# A minibinder for Bacillota hypoxanthine phosphoribosyltransferase

A phenylalanine on a strand is the landmark of this site on hypoxanthine phosphoribosyltransferase, a purine salvage enzyme from Bacillota. The site also takes in a helix bearing leucine and tyrosine, and a loop with two adjacent leucines.

Target sequence: MNANAVGKIIFTAEEIQQKVAETGQIIDADYQGRELVVISVLKGSFYFLADLTRHLTIPLSIDFLSIKAFPDETNKTGVVKFVKDLDLSITGKHVLLVEDVVGTGLTLAYICQHLEAAKPASLKICSLLDNPSERLLTINIDYCCFLMPDQFVVGYGLDYQEKYRNLPYIAAYKREK

Starting binder, 70 residues: GKYTDKQKKRIARILEITIANGWRDWLIFVAQAIFGMSEKEAKELADYAFANPEIGKETYNYLIELLKKL

Modelled complex:
Amino acid sequence: MNANAVGKIIFTAEEIQQKVAETGQIIDADYQGRELVVISVLKGSFYFLADLTRHLTIPLSIDFLSIKAFPDETNKTGVVKFVKDLDLSITGKHVLLVEDVVGTGLTLAYICQHLEAAKPASLKICSLLDNPSERLLTINIDYCCFLMPDQFVVGYGLDYQEKYRNLPYIAAYKREK
Amino acid sequence: GKYTDKQKKRIARILEITIANGWRDWLIFVAQAIFGMSEKEAKELADYAFANPEIGKETYNYLIELLKKL
Repeated sequence: MNANAVGKIIFTAEEIQQKVAETGQIIDADYQGRELVVISVLKGSFYFLADLTRHLTIPLSIDFLSIKAFPDETNKTGVVKFVKDLDLSITGKHVLLVEDVVGTGLTLAYICQHLEAAKPASLKICSLLDNPSERLLTINIDYCCFLMPDQFVVGYGLDYQEKYRNLPYIAAYKREK
Repeated sequence: GKYTDKQKKRIARILEITIANGWRDWLIFVAQAIFGMSEKEAKELADYAFANPEIGKETYNYLIELLKKL
């Protein structure tokens, strides 16, 4: 008999909102005098993107990529296929890529390669979570809200089987064996 | 070695899924990023891997042998 349960809260709603505000203020200051194209990969970073950009006062545009990840029971494979590409041109633009979790670095690097082909003026990475214990490829993350332990989590956009994304906190989740 | 046993198991799982699903562009990327193949070599590998399912299995086994050496 298997049980699925939302477990221990790892990051509370208050902790998340405070860190997102702080990170947004840093990004806003860094890009003063410039325009920014903020790109998020659907669906995991949806809430993070929304909250983060509400703290930016600089001129900005928002666009999305949609990828098909092939999750296994660990949700850690990082296998990626683009389903929706950008609507906006990023050539010559300052770009901020917003991610929910960086683990192996492979998905992030693949997306960056895709974006760099359009020759933006700059490309920087903002991640809600970083799990360095999963790293397979050295990468640079320019803005990072939290380091996380090597465990499966749900909430604040992160899901298990498309559930729990709307939790206002991030919690451990016990998956079925 | 470049990778621990745990990391090699993760790479093997990535390769298995990638080849099973026919994700050519992803395989080309992973071949370069993990195995250090040139873009030309990676494209040739992917073209070969997806010629039919039996060759896909052979390609997976080949990459797993290369991985053991890393």

All structures and shifts in binding described here came from computation, not measurement. Each round altered the best design so far, called the incumbent, and was compared with it.

## Helices 1 and 2 against the target

In round 1, incorporating I34K into the binder's helix 2 was predicted to reduce affinity sharply. The isoleucine had rested against target L106, and the lysine variant could not be placed reliably on the target. A charge was probably costly beside that nonpolar side chain. The starting design remained the incumbent.

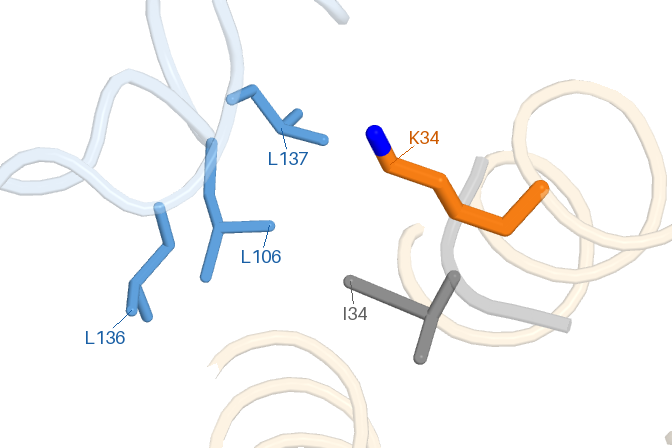
I34K near target L106, L136 and L137, with the old side chain in gray, the new one in orange and target residues in blue. Dashes in these pictures mark polar contacts in a single prediction; a bond that most other predictions lack is treated as absent in the text.

Round 2 combined Y3R, I14F and F29Q, which left the design a much weaker binder in the prediction. Binder Y3, in the opening loop, had lain against target L136, I14 in helix 1 against target T77, and F29 in helix 2 across target L106, A109, Y110 and Q113. No dependable complex emerged. Replacing two rings with polar groups may have removed useful packing, or the new ring may have crowded the interface. None of the changes was kept.

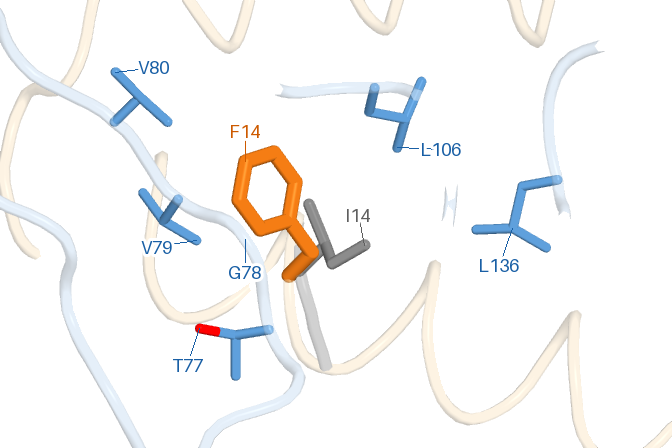
I14F, overlaid on the earlier design's pose, near target T77, V79 and L106.

With R13H, D25N and W26N in round 3, affinity was expected to decrease steeply. Binder R13 had formed a salt bridge with target D72, whereas histidine found no lasting partner, and position 25 only grazed target Y110 either way. Binder W26 had spanned target G78, V79, L106 and Y110. Asparagine met V79 and V80 and hydrogen-bonded to the V80 backbone, but let go of the target helix, and the binder shifted. That bond was plausibly poor compensation for a broad ring, although the other changes may have contributed. The incumbent stood.

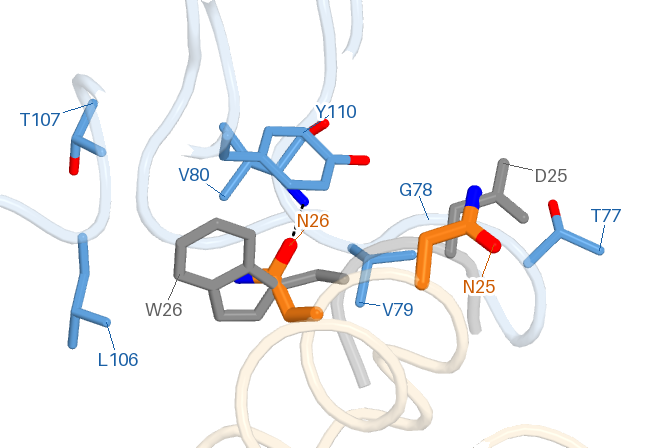
W26N and D25N beside target V79, V80, L106 and Y110.

## Positions outside the contact surface

For T4N, A51Q and P53E in round 4, predicted affinity was classed as improved. Binder positions 4 and 51 lay in loops and 53 in helix 4, and none held a stable contact with the target before or after. Elsewhere, binder R10 lost its packing against target K76, and binder R13 its salt bridge to target D72. The contacts did not explain the gain. All three changes were carried forward in the new incumbent.

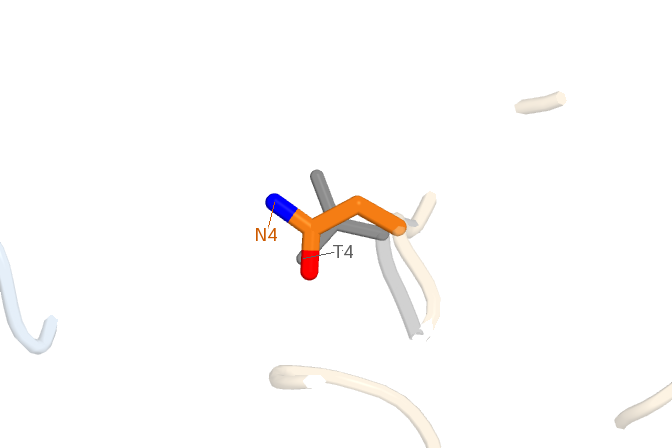
T4N, with no target residue near enough to be drawn.

## The aromatic contacts and their neighbours

In round 5, the computed outcome of W26F for engagement of the target was a loss. In this incumbent, the helix 2 tryptophan touched target F70, G78, V79, L106 and Y110. Phenylalanine reached only V80 and Y110, and the binder moved, with its F29 now meeting target Q113. The smaller ring apparently could not bridge the target's loop and helix as the indole had. W26 stayed.

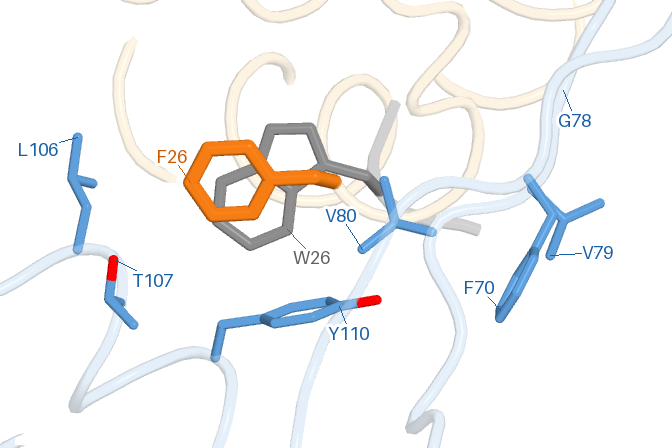
W26F among target F70, V79, V80, L106 and Y110.

When R10Q, I14L and A33F were introduced into the incumbent in round 6, modelled binding declined severely. Binder R10 had paired with target E134, I14 had brushed target F70, L106 and L136, and A33 had sat against target L137. The variant had no convincing placement. Losing the salt bridge and forcing a ring into an alanine's space were both plausible causes, and the set was dropped.

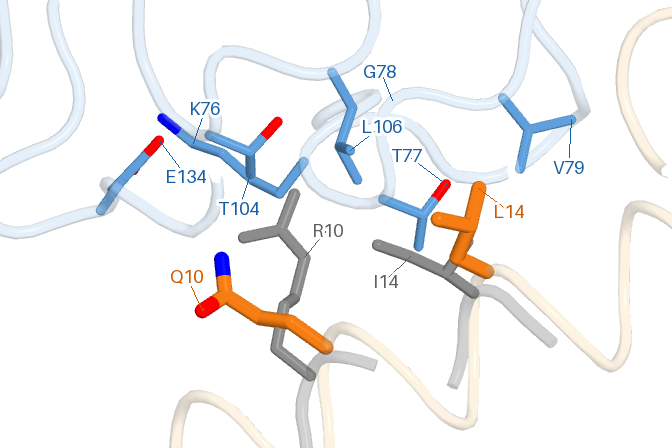
R10Q and I14L near target T77, T104, L106 and E134.

Incorporating N21Y in round 7 was predicted to reduce affinity. The asparagine, in binder helix 1, had no settled contact, while tyrosine reached target F70. Binder R10, R13 and I14 also gained packing against target T104, T77 and V79, respectively. However, the salt bridge from binder K6 to target D150 disappeared, as did the contacts of binder W26 with target G78 and binder I34 with target L106. Those losses seemed to outweigh the gains, and the incumbent was unchanged.

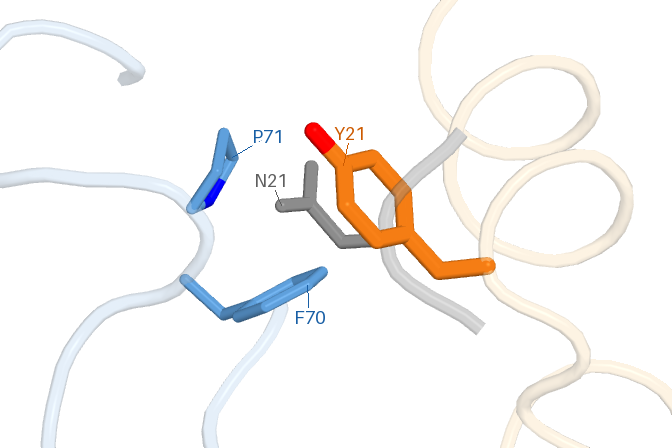
N21Y beside target F70 and P71.

In round 8, F29Y left the design a far weaker predicted binder. The helix 2 phenylalanine had covered target L106, A109 and Y110. Tyrosine kept that packing and added hydrogen bonds to the backbone of L106 and Y110, while other binder residues gained contacts with target F70 and V79. Nothing in these contacts accounted for the decline, though stripping water from the hydroxyl may have cost more than the bonds returned. F29 was retained.

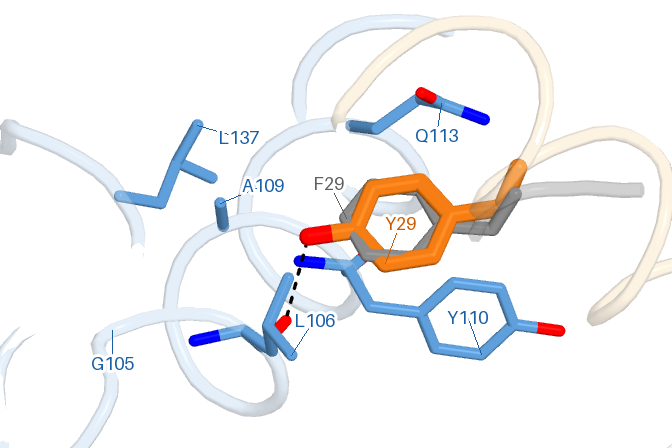
F29Y against target L106, A109, Y110 and Q113.

With W23N and W26A in round 9, the expectation was a large decrease in affinity. Binder W23, in the loop before helix 2, had leaned on target F70 and V80, whereas asparagine only skimmed V79. Alanine at 26 kept none of that tryptophan's contacts, and binder I17 came away from target F70. A new contact between binder F29 and target Q113 probably did little to offset so much lost nonpolar surface. The two changes could not be judged separately, and neither was adopted.

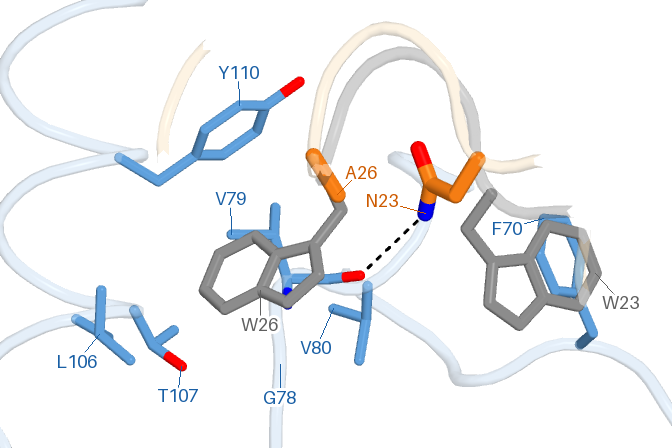
W26A and W23N near target F70, V79, V80, L106 and Y110.

## Around target L136 and L137

Round 10 brought Q7H, A33G and I34V, and predicted affinity was classed as badly compromised. Binder Q7, in helix 1, had hydrogen-bonded to the backbone of target R135 and lain against L136. Binder A33 and I34 had met target L137 and L106, respectively. No trustworthy arrangement was found for the variant. Histidine may have missed the backbone bond, while the other changes trimmed nonpolar surface and glycine could have loosened helix 2. The incumbent stayed in place.

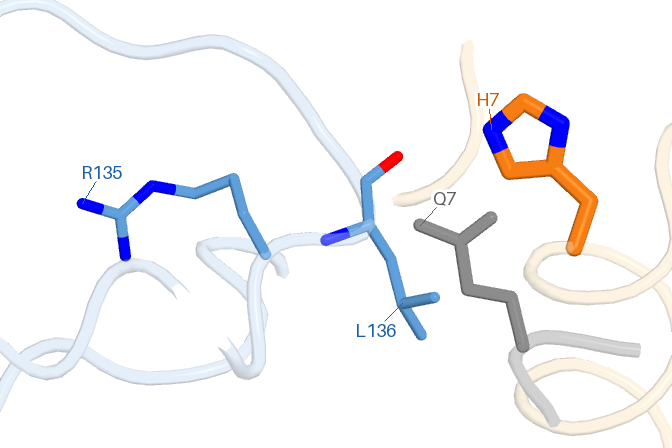
Q7H, overlaid on the earlier design's pose, beside target R135 and L136.

In round 11, the modelled outcome of R10Q, I11F and F29Y was a heavy loss of binding. The original binder residues had supplied the salt bridge to target E134, packing against target L136 and cover for the target helix, respectively. The new contacts could not be read because the placement was too uncertain. F29Y had been very damaging alone, so this round said little about the other two changes. All were discarded.

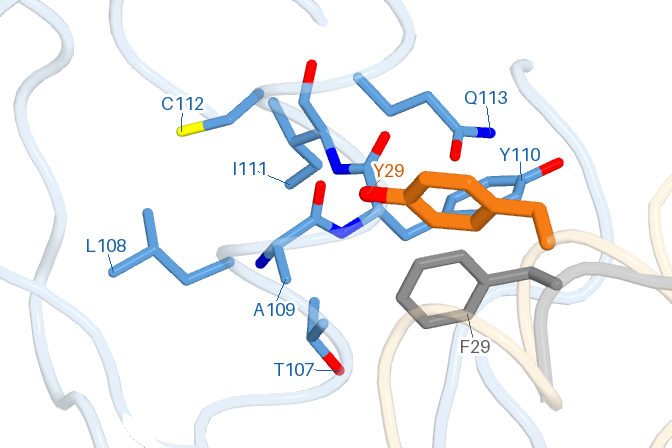
F29Y, overlaid on the earlier design's pose, near target A109, Y110 and Q113.

When Y3F and I11M entered the incumbent in round 12, predicted binding declined greatly. Both binder positions still touched target L136, but phenylalanine lacked the hydroxyl with which Y3 had hydrogen-bonded to that residue's backbone, and the binder shifted. The bond may have helped set the orientation, or flexible methionine may have packed less firmly than branched isoleucine. Neither change was kept.

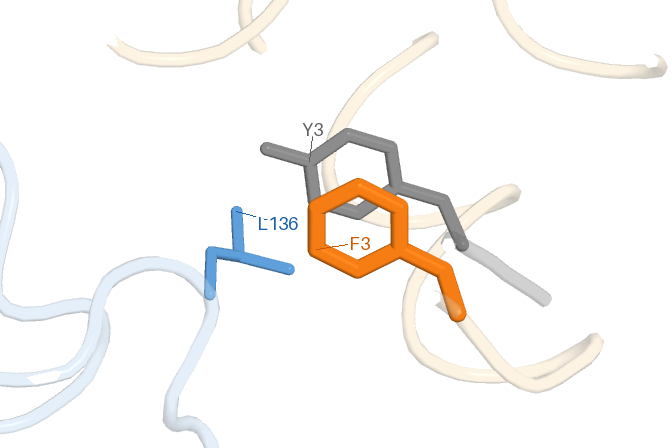
Y3F beside target L136.

Incorporating A33L in round 13 was predicted to cut affinity drastically. The alanine's methyl group, on binder helix 2, had nestled against target L137, and with leucine no credible complex was obtained. Since both side chains are nonpolar, a lack of room was the likeliest reason. That reading also fitted the set containing A33F, while the set containing A33G offered no case for going smaller. A33 remained.

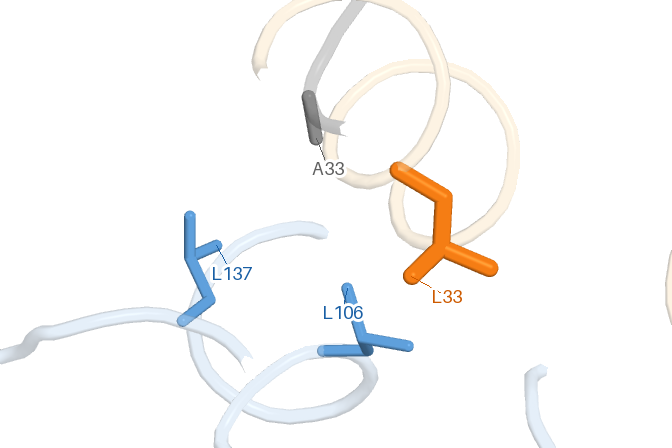
A33L, overlaid on the earlier design's pose, near target L106 and L137.

## Around target F70 and V79

In round 14, W23V left the design a stronger predicted binder. The loop tryptophan had contacted target F70 and V80, and valine contacted F70 and V79. Binder I17 also gained target V79, binder N21 reached target F70, and binder R10 regained target K76. A compact nonpolar residue may have let the end of helix 1 settle closer while preserving packing that polar asparagine had not supplied in round 9. W23V was carried forward.

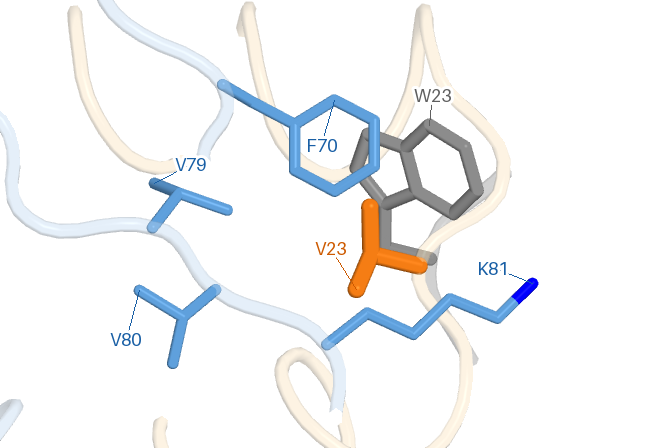
W23V beside target F70, V79 and V80.

With N21Y and G56K in round 15, affinity was expected to increase. Binder N21 already touched target F70, and tyrosine extended the contact to target P71, which binder I17 also reached. Position 56, in binder helix 4, had no persistent target contact with either residue. Binder R10 and I17 lost packing against target K76 and D72, respectively, and binder R13 lost a salt bridge to target E73. N21Y had hurt in round 7, so the smaller V23 may have made room for it, but a contribution from G56K could not be excluded. Both changes were kept.

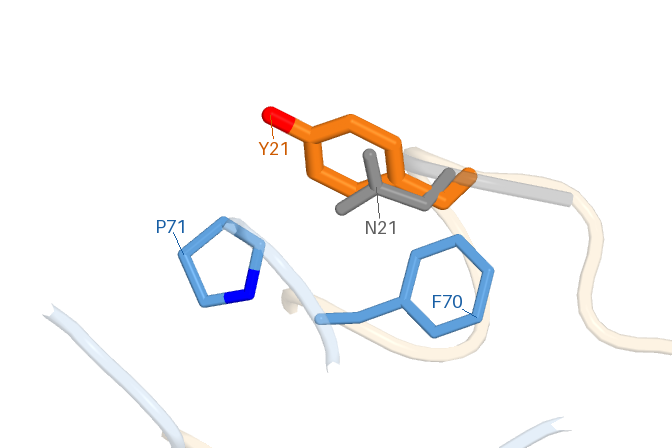
N21Y near target F70 and P71.

## The interface as a whole

The round 15 design was the best overall, with far better predicted binding than the start. It carried T4N, N21Y, W23V, A51Q, P53E and G56K, and its interface was modelled with confidence.

Final sequence: GKYNDKQKKRIARILEITIAYGVRDWLIFVAQAIFGMSEKEAKELADYAFQNEEIKKETYNYLIELLKKL

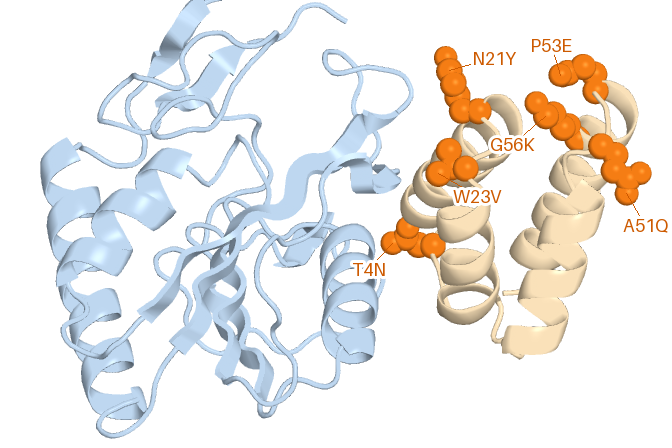
The final complex, with the target in pale blue, the binder in pale orange and side chains that differ from the start as orange spheres.

The predictions favored a closely fitted nonpolar face on binder helix 2. It comprised tryptophan at 26 to bridge target V79 and the helix bearing L106 and Y110, phenylalanine at 29 against that helix, small alanine at 33, and isoleucine at 34 against target L106. Around target F70, P71 and V79, they favored compact valine at binder position 23 alongside I17, with tyrosine at 21 supported only in the company of V23 and K56.

At the other end, the favored design kept binder Y3, Q7 and I11 around target L136, the Q7 hydrogen bond to the target R135 backbone, and salt bridges from binder K6 and R10 to target D150 and E134. None of these positions was changed alone, so their individual worth remained uncertain. The predictions argued most clearly against a smaller ring at 26, a hydroxyl at 29, extra bulk at 33 and a positive charge at 34.